# A minibinder against a PAS domain S-box-containing protein

The binder covers a patch of this PAS domain S-box-containing protein built from loops, short stretches of helix and neighboring strands. Exposed backbone, aromatic rings and charged side chains lie close together there.

Target sequence: MNESTLELFEDLDIKVLLRVLDNLPCDVSFVDKDDNVVYFNLPREGRTFARTKLDIGRKVQKCHPPKSLHLVQKILDDFRAKKRKSADFWINFEGRFLYIRYFPVYDENGDYYGTLEVMQDVKEIQKLQGEKRLLDDENSAE

Starting binder, 63 residues: MTEQEKIILELVEKHQKEHPELDPTPVFRKPDGTLKAWFYGEDGEPKVIFEVKPNLEVIKKEL

Predicted complex (target, then binder):
């Protein structure tokens, strides 16, 4: 978050913002500069990877498969060194098509705040064809 | 917290108590609503898998 964002939205209640984030159709997580999980959203339909308050303060390295740990560590190190602007990958897993993106977050001085993770099951998005305008499916949708 | 979530977390916590060197994965929610969590072995492959179905049926797999 930068200073201009704070000035633009100084009247926005944090509780409202948290509810907005809970309405994103994806799992959002944030780890701080020390790699501790400090935030995750709670989407209305449930997270694909469920988290509880017991996950707060857990090292992100403990949340990844051992085989990929060195790649996760490299991405985090590259973000700290400003050698990478983002990272993404996607996999088929247990009936879902998961698209995962990592983004570094820096303060206004360029100091590393942490890493944002966004994960979404995009299987139904992959099936979209043509166009659907607003409310085109109103009389046929369930 | 749902009953399904309570059950799988209890299974994971019990297993971790017996194997304190291991860390569980986060709980994964399958499209059919089944919850899944697992532990990796030393070779980096899943070795113990817990699943709890929406009807609360528990499945444990050891590989």
């Amino acid at each position: 978050m930068n200073e201009s964002t704070l000035e633009l939205f100084e009247d926005l209640d944090i509780k409202v913002l948290l509810r907005v984030l809970d309405n994103l159709p994806c799992d959002v997580s944030f780890v701080d500069k020390d790699d501790n999980v400090v935030y995750f959203n709670l989407p209305r339909e449930g997270r694909t990877f469920a988290r509880t308050k017991l996950d707060i303060g857990r090292k992100v390295q403990k949340c990844h498969p051992p085989k990929s740990l060195h790649l996760v560590q490299k991405i985090l190190d590259d973000f700290r060194a400003k050698k990478r602007k983002s990272a993404d990958f996607w996999i088929n897993f247990e009936g879902r098509f998961l698209y995962i993106r990592y983004f570094p977050v820096y303060d206004e001085n360029g100091d590393y705040y942490g890493t944002l993770e966004v994960m979404q099951d995009v299987k139904e998005i992959q099936k979209l064809q043509g166009e659907k305008r607003l409310l085109d499916d109103e009389n046929s949708a369930e | 917290m749902t009953e399904q979530e309570k059950i799988i977390l209890e299974l994971v916590e019990k297993h971790q108590k017996e194997h304190p060197e291991l860390d569980p994965t986060p709980v994964f929610r399958k499209p059919d609503g089944t919850l899944k969590a697992w532990f990796y072995g030393e070779d980096g492959e899943p070795k113990v898998i817990f699943e709890v179905k929406p009807n609360l049926e528990v499945i444990k797999k050891e590989l």

All structures and outcomes here are computed, and none is confirmed by experiment.

At the start, the binder's first strand runs along a target loop, with Val27 and Arg29 making backbone hydrogen bonds to target Ala50 and Thr48. Each variant is compared with the parent, the best design so far. Mutated residues always belong to the binder.

## Phenylalanine in place of both Pro26 and Leu63

The predicted grip on the target tightens. Pro26 lies against target Phe49 and Cys63, whereas Phe26 touches Phe49, Pro65 and Phe93, plausibly completing an aromatic cluster. Position 63 has no lasting contact, making Phe26 the likelier cause, though it is not tested alone. This variant becomes the parent.

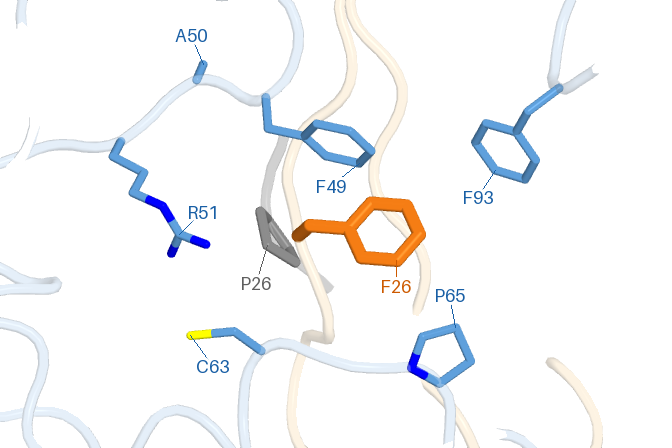
Phenylalanine in place of Pro26 near target Phe49, Pro65 and Phe93, with the old side chain gray, the new one orange and target residues blue. These views use one predicted model apiece and draw its polar contacts as dashes; some don't hold up in repeat predictions, and the text doesn't count them.

## Valine in place of Phe26, leucine in place of Lys30, glutamine in place of Lys36

Predicted affinity falls far below the parent's, and no reliable pose emerges. The mutations remove the new ring and the Lys36 salt bridge to target Glu94, but their effects cannot be separated.

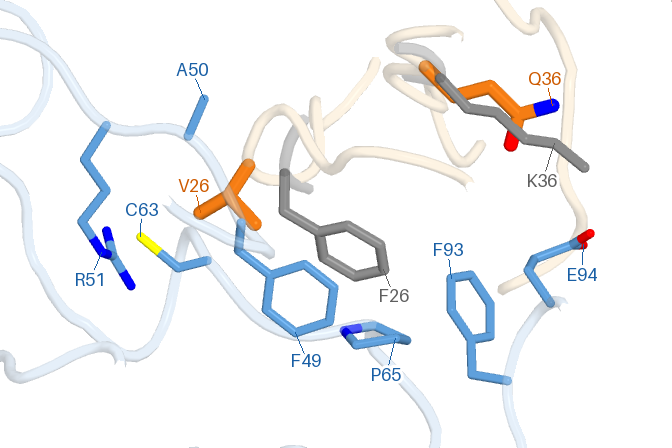
Valine in place of Phe26 and glutamine in place of Lys36, with target Phe49, Phe93 and Glu94.

## Methionine in place of Val27, glutamine in place of Lys36, isoleucine in place of Glu62

Modelled binding surpasses the parent's. Met27 keeps valine's backbone bond and packing with target Ala50, Gln36 trades a salt bridge for a hydrogen bond to target Glu94, and Ile62 stays off the interface. Binder Thr25 gains a backbone bond to target Arg58. No single mutation can take the credit, and all three carry forward.

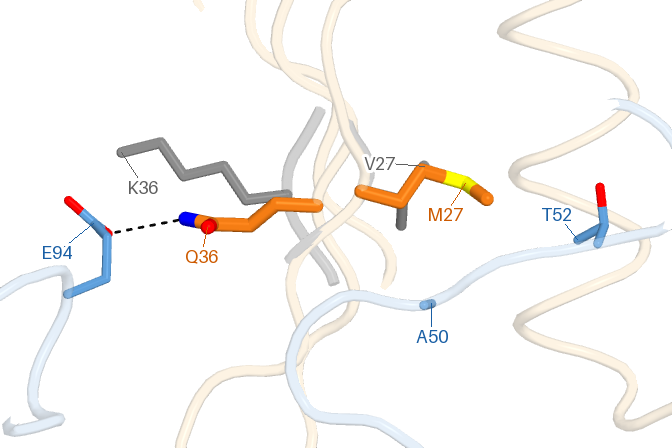
Methionine in place of Val27 and glutamine in place of Lys36, with target Ala50 and Glu94.

## Tyrosine in place of Leu9, glycine in place of Pro24

The predicted consequence is weaker binding. Tyr9 touches target Thr52 as leucine does, but positions 24 and 25 both lose their backbone bonds to target Arg58. Flexible glycine may undo a shape that proline holds.

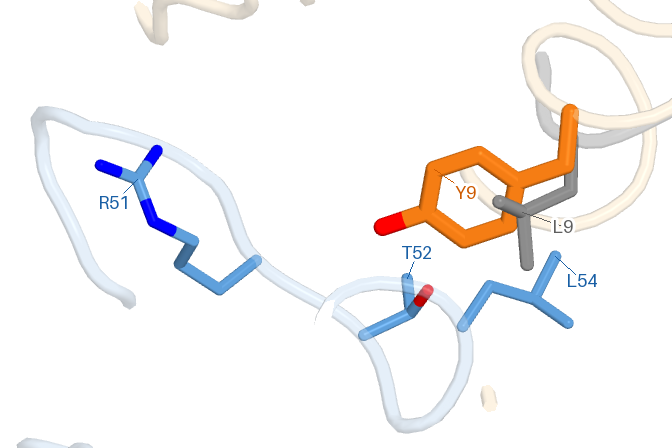
Tyrosine in place of Leu9, near target Thr52 and Leu54.

## Isoleucine in place of Pro24, alanine in place of Phe26, phenylalanine in place of Arg29, serine in place of Pro31

In predicted binding, this is a long step backward. Ala26 loses all of the ring's packing. Phe29 keeps its backbone bonds but not arginine's bond to the target Arg47 backbone. Ser31 shifts from target Gly95 and Arg96 to Glu94, while Ile24 still bonds to target Arg58.

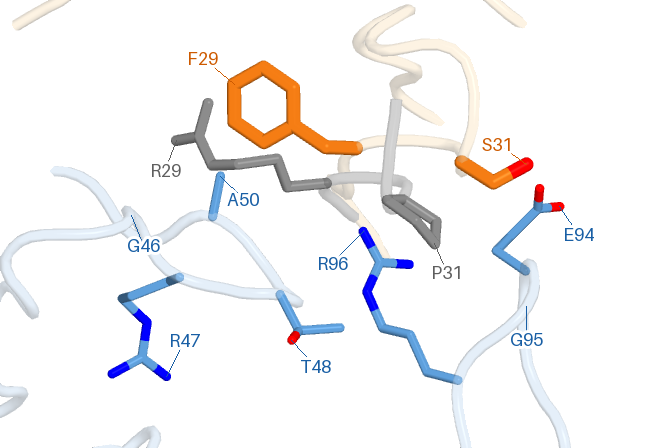
Phenylalanine in place of Arg29 and serine in place of Pro31, with target Arg47, Thr48, Glu94 and Arg96.

## Tryptophan in place of Glu13, leucine in place of Gln36

This variant is expected to bind far less avidly than the parent. Trp13 makes no lasting contact. Leu36 rests against target Glu94 but cannot replace glutamine's hydrogen bond, and a hydrocarbon probably suits that carboxylate poorly.

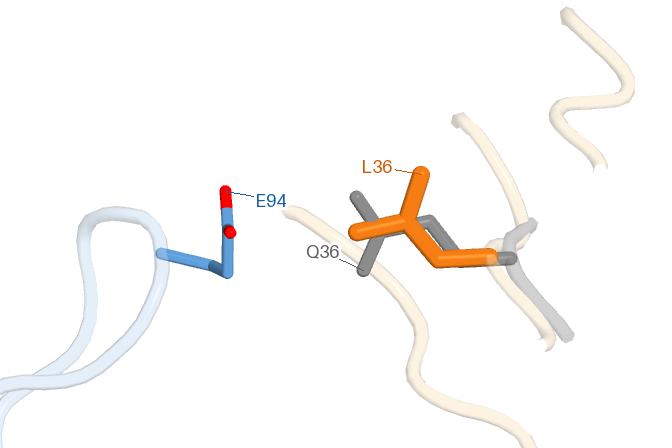
Leucine in place of Gln36, beside target Glu94.

## Alanine in place of Leu9, lysine in place of Phe28

The modelled grip loosens sharply. Ala9 still touches target Thr52. Lys28 gains a salt bridge to target Glu94 but gives up the ring's packing on Thr48, Phe49, Arg96 and Leu98. One charge pair seems a poor exchange for that broad coverage.

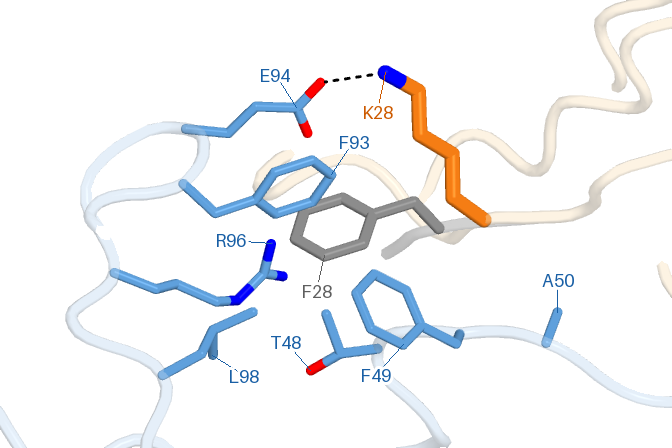
Lysine in place of Phe28, with target Phe49, Phe93, Glu94 and Leu98.

## Lysine in place of Glu10, glutamate in place of Lys14, valine in place of Thr25, glutamine in place of Ala37

Predicted affinity rises above the parent's. Only position 25 contacts the target: valine, shaped like threonine but nonpolar, keeps the bond to Arg58 and the packing on Cys63 and His64, while losing Pro65. Binder Leu9 moves from target Thr52 to Leu54. These small shifts do not clearly explain the gain. This variant becomes the parent.

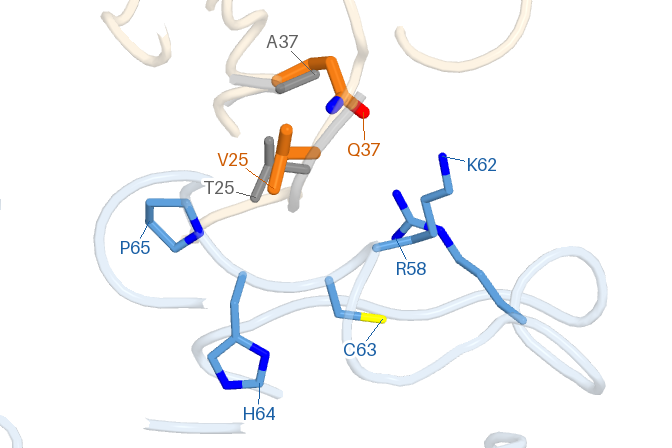
Valine in place of Thr25 and glutamine in place of Ala37, with target Arg58, Cys63 and His64.

## Tyrosine in place of Phe26, alanine in place of Pro31, arginine in place of Gln36, tyrosine in place of Glu45

Computed binding trails the parent's badly. Tyr26 loses target Phe93, perhaps because its hydroxyl fits the cluster poorly, and Ala31 loses target Arg96. Arg36 forms a salt bridge with target Glu94, while Tyr45 gives one up with target Lys67.

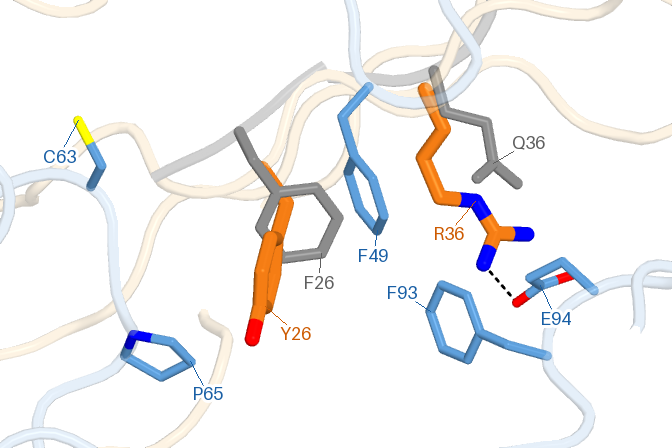
Tyrosine in place of Phe26 and arginine in place of Gln36, with target Phe49, Phe93 and Glu94.

## Leucine in place of Met27, serine in place of Lys30, proline in place of Leu35

The modelled result is much weaker binding. Leu27 and Ser30 preserve the old contacts. Pro35 loses only a glancing touch on target Ala50, but proline may distort the second strand, where neighboring Gln36 loses its bond to target Glu94.

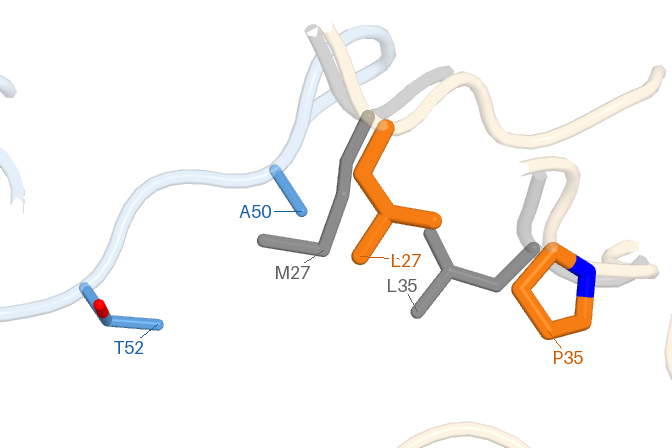
Leucine in place of Met27 and proline in place of Leu35, near target Ala50 and Thr52.

## Phenylalanine in place of Leu9, glycine in place of Lys30, arginine in place of Leu35, leucine in place of Glu45

For predicted binding, this is a major setback. Phe9 leaves target Leu54, Arg35 finds no steady partner, and Leu45 cannot form the salt bridge to target Lys67. Gly30 keeps the backbone bond to target Arg96, though it may make the strand floppier.

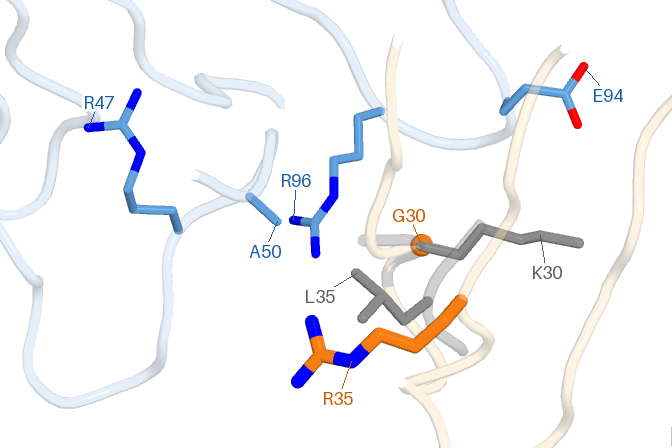
Glycine in place of Lys30 and arginine in place of Leu35, with target Ala50 and Arg96.

## Serine in place of Phe26, valine in place of Met27, lysine in place of Glu45, asparagine in place of Pro54

This variant is predicted to bind much less avidly. Small, polar Ser26 touches only target Phe49. Lys45 loses contact with target Lys67, as like charges would suggest. Val27 retains target Ala50, and Asn54 stays off the interface.

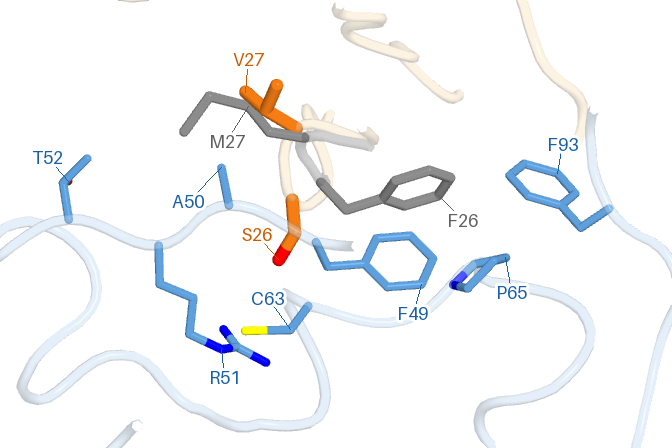
Serine in place of Phe26 and valine in place of Met27, with target Phe49, Ala50, Pro65 and Phe93.

## Tryptophan in place of Met27, leucine in place of Phe28, aspartate in place of Lys30, tyrosine in place of Trp38

The computed grip slackens drastically, leaving no trustworthy pose. In the parent, Phe28 and Trp38 both press on target Phe93 and Glu94. Shrinking both may be costly, but there are no new contacts to check this against.

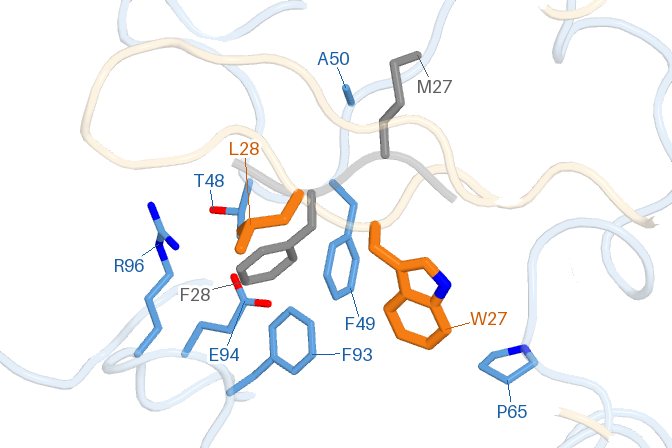
Leucine in place of Phe28 and tryptophan in place of Met27, with target Phe49, Ala50 and Phe93.

## Lysine in place of Glu3, isoleucine in place of Phe39

Predicted affinity drops steeply. Neither position has a steady target contact before or after, yet binder Val25 loses target His64 and binder Gln36 loses its bond to target Glu94. An effect on the binder's own fold is possible, but the cause is unclear.

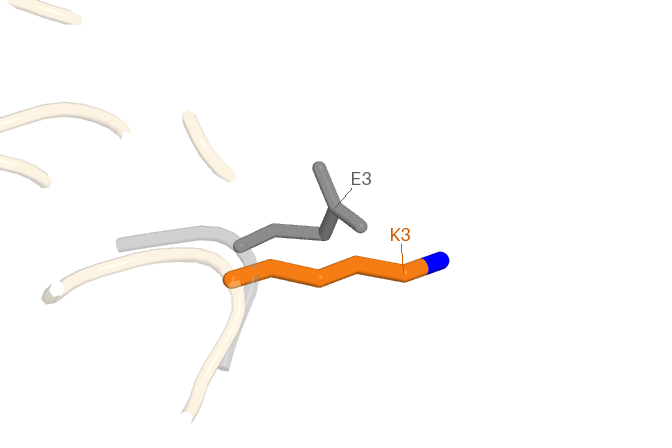
Lysine in place of Glu3, with no target residue near enough to draw.

## Glutamate in place of Val25, leucine in place of Met27

Modelled binding falls well short of the parent's. Leu27 keeps its contacts with target Ala50. Glu25 abandons target Arg58, Cys63 and His64 and touches Pro66 instead, suggesting that a long, charged side chain does not fit here.

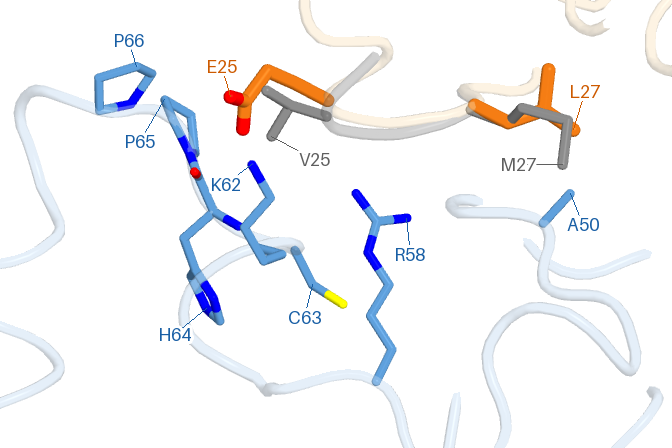
Glutamate in place of Val25 and leucine in place of Met27, with target Ala50, Arg58, His64 and Pro66.

## Proline in place of Phe26, valine in place of Met27, lysine in place of Gln36, valine in place of Ile49

The expected consequence is greatly weakened binding. Three mutations restore starting residues. Pro26 reaches only target Phe49, Val27 keeps just its backbone bond to target Ala50, and Lys36 regains the salt bridge to target Glu94. Val49 has no lasting contact. Lost packing probably outweighs the recovered charge pair.

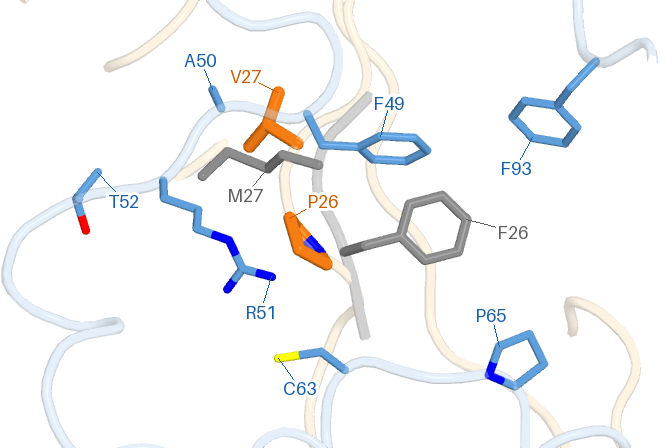
Proline in place of Phe26 and valine in place of Met27, with target Phe49, Ala50 and Phe93.

## Alanine in place of Val25, lysine in place of Gln36

In predicted binding, this is a step back. Ala25 keeps the backbone bond to target Arg58 but appears too small to reach Cys63 and His64. Lys36 again pairs with target Glu94, without a net gain for the variant.

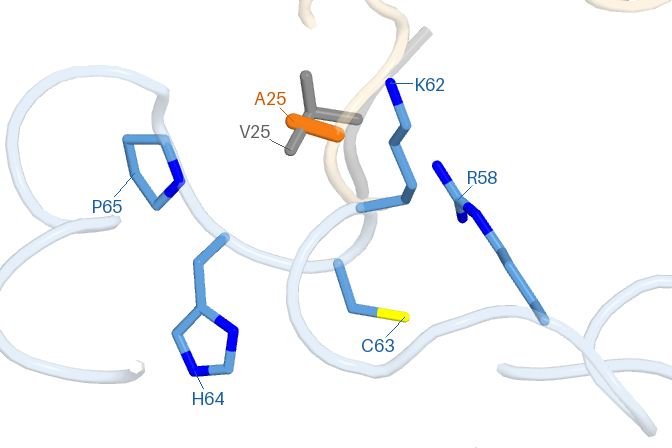
Alanine in place of Val25, with target Arg58, Cys63 and His64.

## Glutamine in place of both Glu5 and Met27, proline in place of Phe28, methionine in place of Leu35

This variant is expected to bind far less avidly, and its pose is uncertain. In the parent, Glu5 and Leu35 only graze target Ala50. Pro28 is a likelier culprit, since it removes both a widely packed ring and a backbone NH from the contact strand.

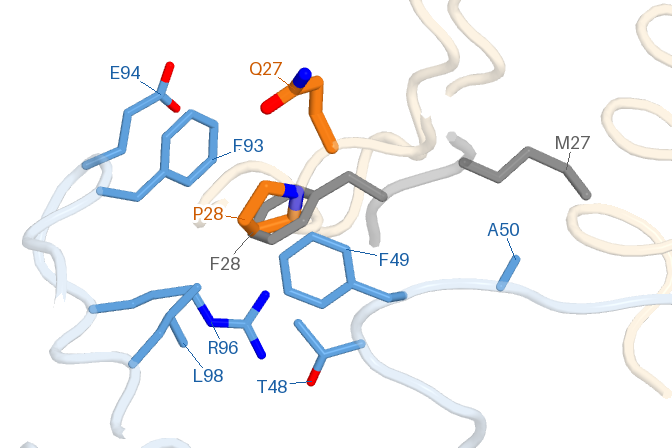
Proline in place of Phe28 and glutamine in place of Met27, with target Thr48, Phe49, Ala50 and Phe93.

## The final design and what the target favors

The best design is the variant that introduces Lys10, Glu14, Val25 and Gln37, inheriting Phe26, Met27, Gln36, Ile62 and Phe63. It is predicted to bind far better than the start, with a confidently modelled interface.

Final binder: MTEQEKIILKLVEEHQKEHPELDPVFMFRKPDGTLQQWFYGEDGEPKVIFEVKPNLEVIKKIF

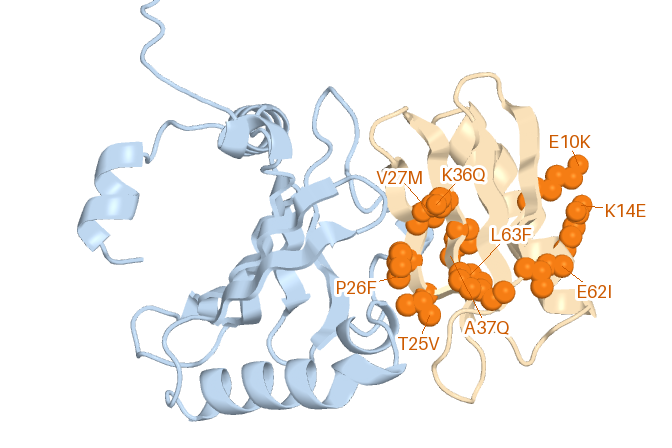
The final complex, with the target pale blue, the binder pale orange and side chains that differ from the start as orange spheres.

Every variant changes several residues, so preferences at single positions are inferences. The predictions favor a binder strand, residues 24 to 30, whose backbone bonds to target Arg58, Ala50, Thr48 and Arg96. They favor phenylalanines at binder positions 26 and 28, joined by Trp38, around target Phe49 and Phe93. Position 25 suits a compact branched side chain against target Cys63 and His64, and methionine at 27 covers target Ala50.

At the edges, the favored binder keeps Pro24 and Pro31, with Arg29 bonding to the target Arg47 backbone, neutral Gln36 to target Glu94, and Glu45 pairing with target Lys67. The predictions argue against shrinking the central rings or making them polar, placing charge at 25, putting proline or glycine within the strands, and trading packing for a salt bridge.